# Side-chain swaps in a minibinder against an IS110 family transposase

Target, an IS110 family transposase from Bacillus cereus: MRLFVAIDVSFEKLDVCFLDSHDTVLKEICLSNDVNGANAIKEDVLHFHQLYNYKKIVIGMESTSVYSFRPSMFLTEDKDLRALDVEVVVQNPKAIHRYKKLFEEDKTDKIDAFRIADFLRIGTNTHDTNGKPVSSLLHG

Starting binder, 66 residues: MITETDIEWIRHVAALYGVTAEADEQDGERGLRLRDRRGNELFLPFTLPVEVIFAASLEYARRAAQ

Folding the sequences together gives this model.
């Protein structure tokens, strides 16, 4: 079983969605975009991993936001998350944008975080048929 | 311009590598002073772009742990 964590990063806030490979939303939360907010994400990852013992954990956010570097650095450098082989992914914004447009939903931060997590889930779950991940099909 | 929140981000990550990061002054210029456990220092003026201060701080901290 795998855990996907998406962070929709804005100037002041982190909107986070925890999604598993069975398409279950474990948690959705809005946090401050600072060390305390990033630490809360770390603690939730450790908590869910202690409960479910995931084979893989992926944390993802968009690459073009200057505000994404700070939480991505925090999570990438964290020694407890490294010990779990957590992958921190900064995704191509064109691919994420194209994926979101397929659904034409309301553009709230909560929905955006869920769509980022769903994008990560699909990309990791679809390599086995023809060797073409879904994310490569959306790549500009 | 670097903010106090930015310095808190850097201080946290640097501490993972045994590096301190504090606001300081050198030759009349404000900046971020990093110091490793061996007493080596790096001074990064706040006139640098914020992304350069972040990248240099992280690189310094990683090298200090090698």
């Amino acid at each position: 079983m795998r855990l996907f964590v998406a962070i929709d990063v804005s100037f002041e806030k982190l909107d986070v969605c925890f999604l598993d490979s069975h398409d279950t939303v474990l948690k959705e939360i809005c946090l401050s975009n600072d060390v305390n907010g990033a630490n809360a994400i770390k603690e939730d990852v450790l908590h869910f991993h202690q409960l479910y013992n995931y084979k893989k954990i992926v944390i993802g956010m968009e690459s073009t936001s200057v505000y994404s570097f700070r939480p991505s650095m925090f999570l990438t450098e964290d020694k407890d998350l490294r010990a779990l082989d957590v992958e921190v992914v900064v995704q191509n914004p064109k691919a994420i944008h194209r994926y979101k447009k397929l659904f034409e939903e309301d553009k709230t931060d909560k929905i955006d975080a869920f769509r980022i997590a769903d994008f990560l889930r699909i990309g990791t779950n679809t390599h086995d048929t023809n060797g073409k991940p879904v994310s490569s099909l959306l790549h500009g | 311009m670097i903010t106090e929140t930015d310095i808190e981000w850097i201080r946290h990550v640097a501490a993972l590598y045994g590096v301190t990061a504090e606001a300081d002054e050198q030759d009349g210029e404000r900046g971020l002073r990093l110091r490793d456990r061996r007493g080596n220092e790096l001074f990064l003026p706040f006139t640098l772009p914020v992304e350069v201060i972040f990248a240099a701080s992280l690189e310094y901290a990683r090298r200090a742990a090698q």

Two binder helices meet a largely helical patch of the target. Its nonpolar side chains include Val35, Phe69, Met73 and Phe74, and its charged ones Arg70, Glu77 and Lys79.

All structures and binding effects described here are computed, not measured. Each step applies swaps to the incumbent, the best design so far.

## V13I+L16E

Does V13I+L16E increase binding, decrease it or leave it unchanged?

Result: Predicted binding decreases. In the binder's first helix, Val13 touches the target's Met73 and Glu77, while Leu16 rests on Glu77 and makes a backbone hydrogen bond to Lys79. The variant has no reliable pose. A glutamate beside Glu77 may be repelled, though either swap could be responsible.

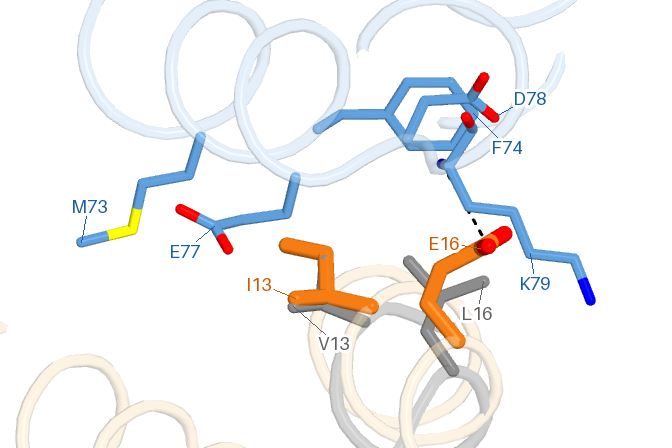
V13I+L16E near target Met73, Glu77 and Lys79, with old side chains gray, new ones orange and target residues blue. The close-ups each come from a single predicted structure, whose polar contacts are dashed; the discussion ignores those that don't recur across predictions.

## L16F+F54M

How does L16F+F54M rate as a modification?

Result: Very harmful to predicted binding. Phe54, in the binder's second helix, lies against the target's Phe69, Arg70 and Met73. Methionine gives up that flat ring, while phenylalanine adds bulk at position 16. Either might spoil the fit, and the variant cannot be placed with confidence.

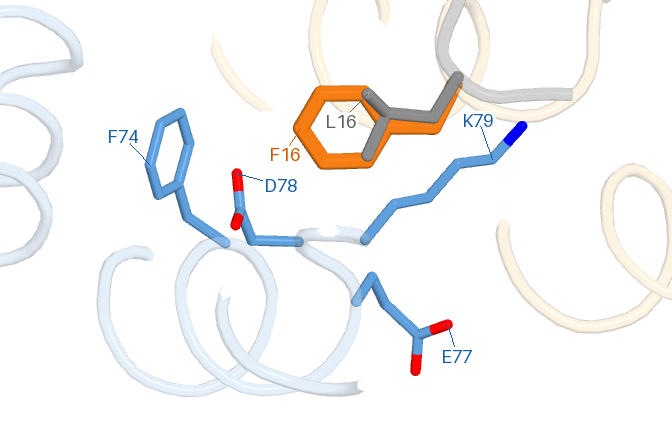
L16F beside target Phe74, Glu77 and Lys79.

## Y17F+L58Y

How would Y17F+L58Y change engagement with the target?

Result: Modelled engagement weakens sharply. Both binder positions meet the target's Glu77, Tyr17 by a hydrogen bond and Leu58 by packing. Phenylalanine lacks the hydroxyl for that bond, and tyrosine may crowd position 58. No dependable pose emerges.

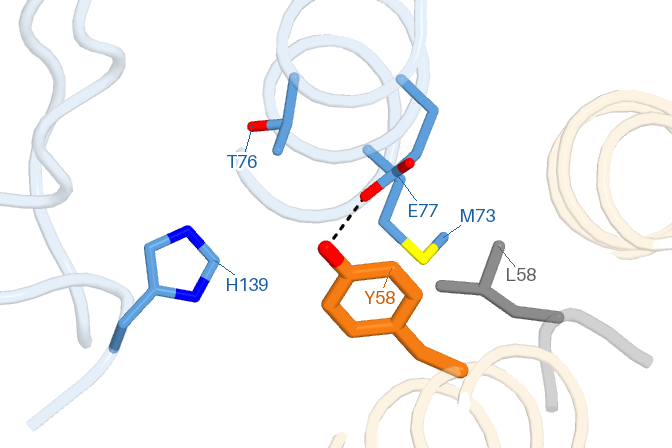
L58Y near target Met73, Thr76 and Glu77.

## F54T+R62K

Should we worry that F54T+R62K might wreck binding?

Result: Yes, binding is predicted to worsen greatly, and the pose becomes uncertain. Threonine is too small to cover what the binder's Phe54 covers. The binder's Arg62 forms a salt bridge with target Glu77, close to the like charge of target Arg82. Lysine stays positive but has less reach, so both swaps are suspects.

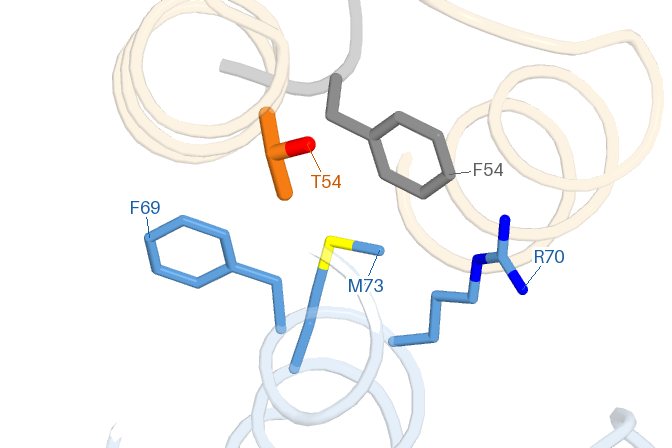
F54T against target Phe69, Arg70 and Met73.

## L58V

Is L58V tolerated without loss of affinity?

Result: No, predicted affinity falls. The binder's Leu58 leans on target Glu77, whose side chain has a nonpolar stem. Valine is shorter and less suited to a helix, which may explain why this swap alone leaves the pose unresolved.

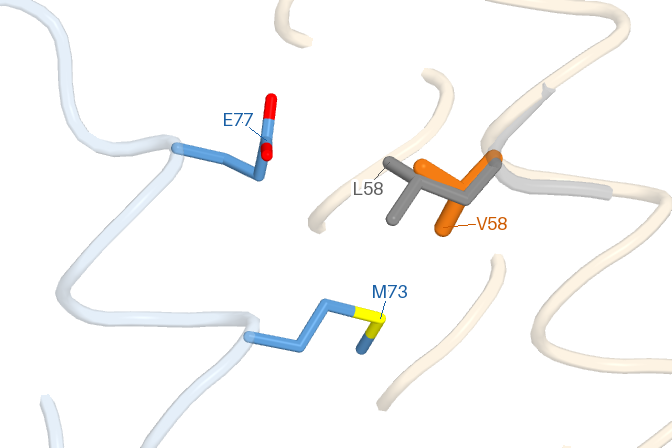
L58V overlaid on the incumbent's pose, by target Met73 and Glu77.

## L16M+L58N

Is binding increased, decreased or unchanged by L16M+L58N?

Result: Decreased, by the computed estimate. Both binder leucines that rest on target Glu77 are replaced, one by a more flexible side chain and one by a polar one. Looser packing is plausible, but no trustworthy pose is available to show it.

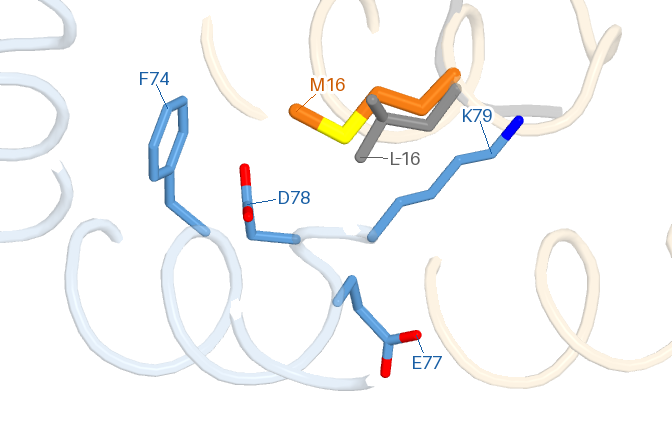
L16M near target Phe74, Glu77 and Lys79.

## H12M+L58A

What rating does H12M+L58A deserve?

Result: Strongly harmful, the prediction suggests. The binder's His12 sits against target Val35 and Phe74. Methionine removes its ring, and alanine removes most of the side chain at position 58. The variant finds no convincing placement, and the two effects cannot be separated.

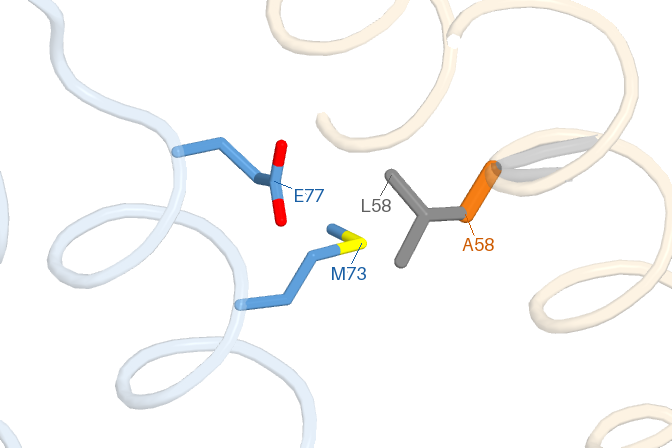
L58A overlaid on the incumbent's pose, near target Met73 and Glu77.

## L16H+F54Y

What would L16H+F54Y do to engagement?

Result: It is expected to weaken it greatly. Both swaps add polarity where the binder has nonpolar side chains. Histidine may fit poorly against target Glu77, or tyrosine's hydroxyl may lack a partner near Phe69 and Met73. The pose is too uncertain to tell.

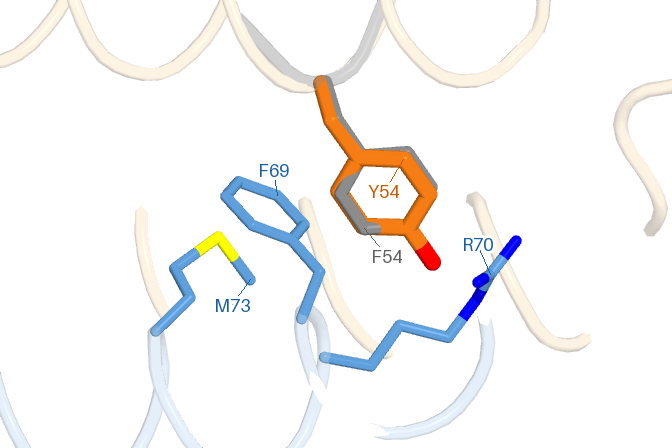
F54Y overlaid on the incumbent's pose, against target Phe69, Arg70 and Met73.

## E8V

Is there reason to fear that E8V damages binding?

Result: Yes, a large loss is predicted, with no credible pose. The binder's Glu8, in the first helix, only grazes target Val35, so its contacts do not explain the result.

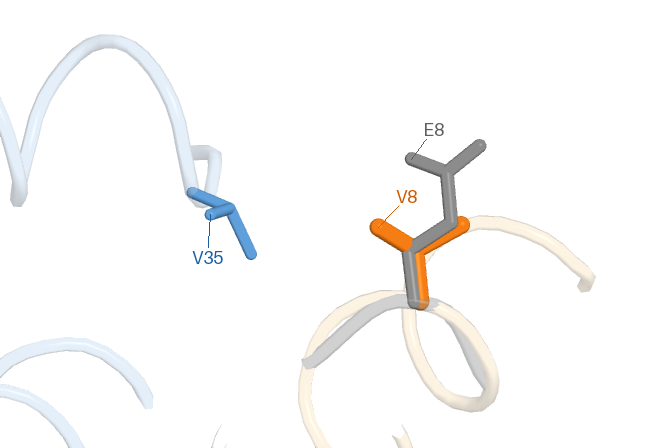
E8V overlaid on the incumbent's pose, near target Val35.

## W9L+H12V

Can the binder accept W9L+H12V without losing affinity?

Result: No, modelled affinity drops. The binder's Trp9 spreads across target Asp34, Val35, Ala38, Arg70, Pro71 and Phe74, with His12 alongside. Replacing both rings with smaller aliphatic groups probably leaves this surface poorly covered, though the new arrangement is undetermined.

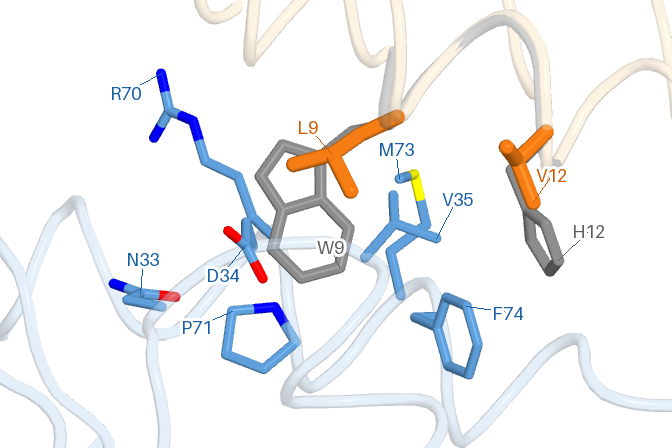
W9L+H12V overlaid on the incumbent's pose, by target Val35, Arg70 and Phe74.

## E8F

Does E8F raise binding, lower it or leave it alone?

Result: Predicted binding falls steeply, and no firm pose is found. Like valine, phenylalanine puts a nonpolar group at the binder's interface edge. Glu8 may help through its charge or by supporting the helix, but its faint contact with target Val35 offers no explanation.

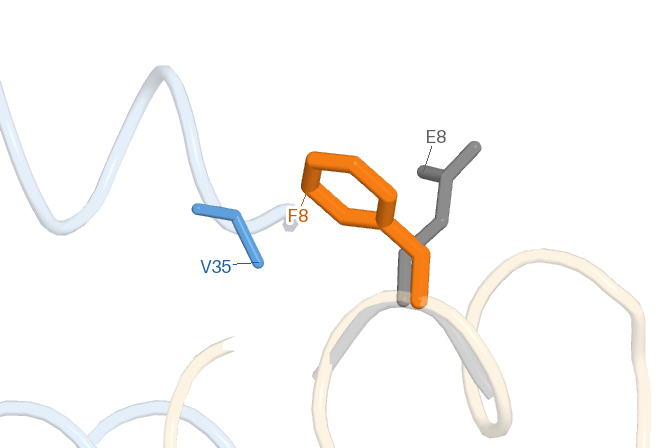
E8F overlaid on the incumbent's pose, beside target Val35.

## W9Y

How should W9Y be rated?

Result: Highly beneficial to predicted binding. The binder's Tyr9 keeps tryptophan's contacts with target Asp34, Val35, Ala38, Arg70 and Phe74 but gives up Pro71. It now touches Asn33 and hydrogen bonds to both that residue and the backbone of Asp34. The likely advantage is a ring that covers the nonpolar surface while its hydroxyl reaches a polar loop.

Nearby, the binder's Thr3 gains contact with target Phe11 and a hydrogen bond to Arg70, and its Thr5 settles against Arg70. W9Y is carried forward as the new incumbent.

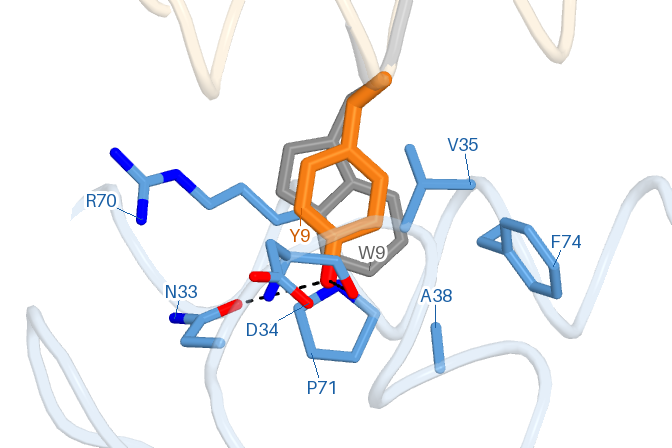
W9Y among target Asn33, Asp34, Arg70 and Phe74, with the earlier binder overlaid on the variant's pose.

## V13L+Y60F

How would V13L+Y60F alter engagement?

Result: It strengthens predicted engagement. The binder's Leu13 meets target Met73 and Glu77 just as valine did, perhaps more snugly, and leucine suits a helix better. Position 60, in the second helix, makes no lasting target contact before or after. The pose shifts, bringing the binder's Val50 onto target Phe69. Neither swap can take the credit alone, and both join W9Y in the incumbent.

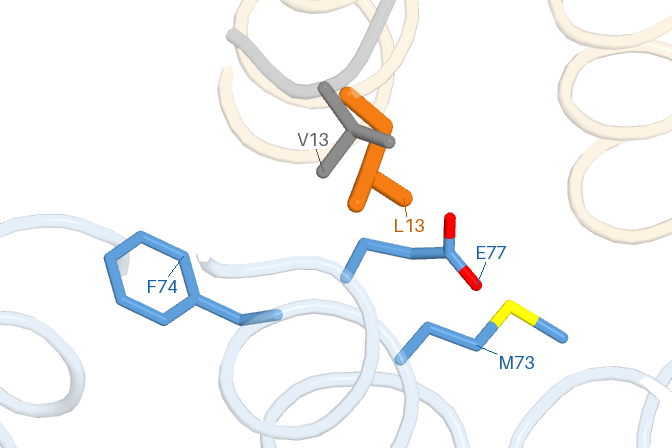
V13L by target Met73, Phe74 and Glu77, with the earlier binder overlaid on the variant's pose.

## F54I+L58W

Should F54I+L58W make us worry about binding?

Result: Yes, predicted binding is far worse. Isoleucine removes the binder's ring from target Phe69, Arg70 and Met73, and tryptophan may be too bulky beside Glu77. With no well-defined pose, both explanations remain tentative.

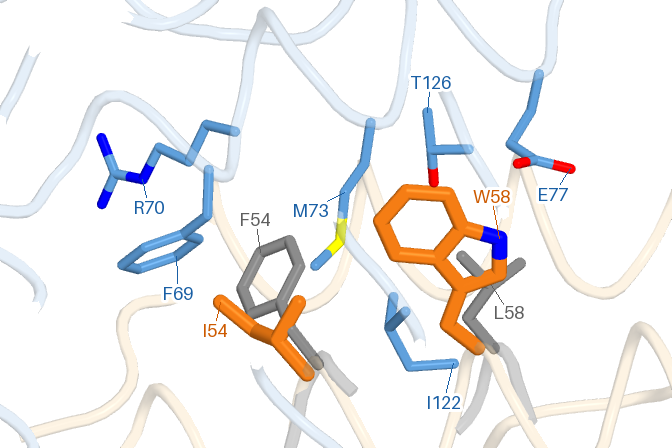
F54I+L58W overlaid on the incumbent's pose, near target Phe69, Met73 and Glu77.

## L16Q

Is affinity preserved with L16Q?

Result: No, some computed affinity is lost. The binder's Gln16 retains the backbone hydrogen bond to target Lys79, but the packing on Glu77 disappears and the pose moves. This isolated swap suggests that leucine's side chain contributes something the backbone bond cannot replace.

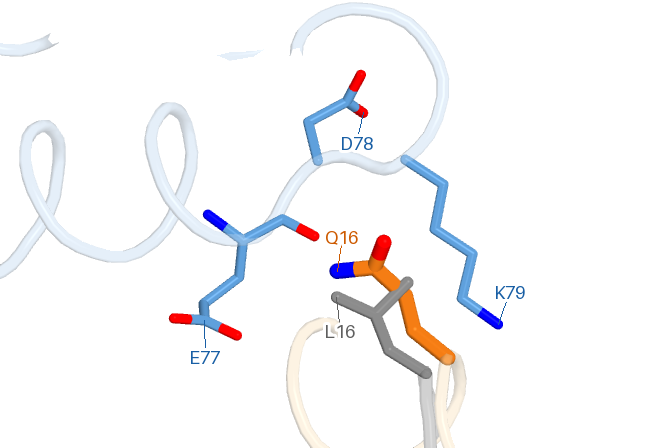
L16Q beside target Glu77, Asp78 and Lys79.

## L16I+L58K

Is the effect of L16I+L58K on binding an increase, a decrease or neither?

Result: A large predicted decrease. The binder's Ile16 touches target Glu77 and Lys79 but loses the backbone hydrogen bond. Its Lys58 lies against Met73 and Glu77 without forming a salt bridge. The pose shifts, and the binder's Leu13 leaves Met73. The new contacts apparently fail to make up for these losses.

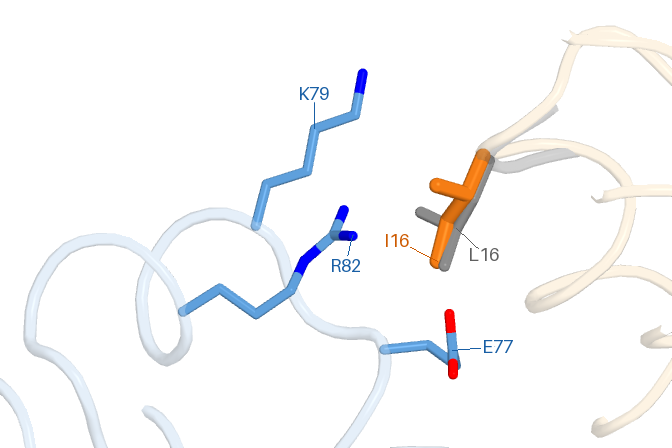
L16I near target Glu77, Lys79 and Arg82.

## The resulting design

The best design is W9Y+V13L+Y60F, with a confidently modelled interface and far better predicted binding than the start.

Its sequence: MITETDIEYIRHLAALYGVTAEADEQDGERGLRLRDRRGNELFLPFTLPVEVIFAASLEFARRAAQ

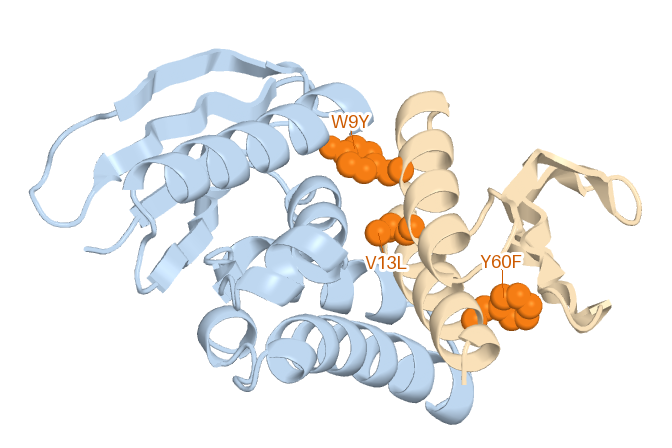
The final complex, with the target pale blue, the binder pale orange and side chains that differ from the start as orange spheres.

## What this target wants

The predictions most clearly favor tyrosine at binder position 9, covering target Val35, Ala38 and Phe74 while hydrogen bonding to the Asn33–Asp34 loop. Beside it, the binder's His12 touches Phe74, and its Thr3 and Asp6 hold Arg70 by a hydrogen bond and a salt bridge.

Around target Glu77, they favor leucines at binder positions 13, 16 and 58, with Tyr17 and Arg62 as polar partners. Leu13 was tested only together with Phe60. The binder's Phe54 covers target Phe69, Arg70 and Met73, while its Val50, Glu51, Val52 and Ala55 extend the interface across Phe69, Tyr99, Phe103, Phe119 and Ile122.

The predictions argue against glutamine at binder position 16, valine at 58, and valine or phenylalanine in place of Glu8. Every other variant altering Leu16, Leu58, His12, Tyr17, Phe54 or Arg62 also fares worse, but those swaps come in pairs, so the evidence for each is weaker.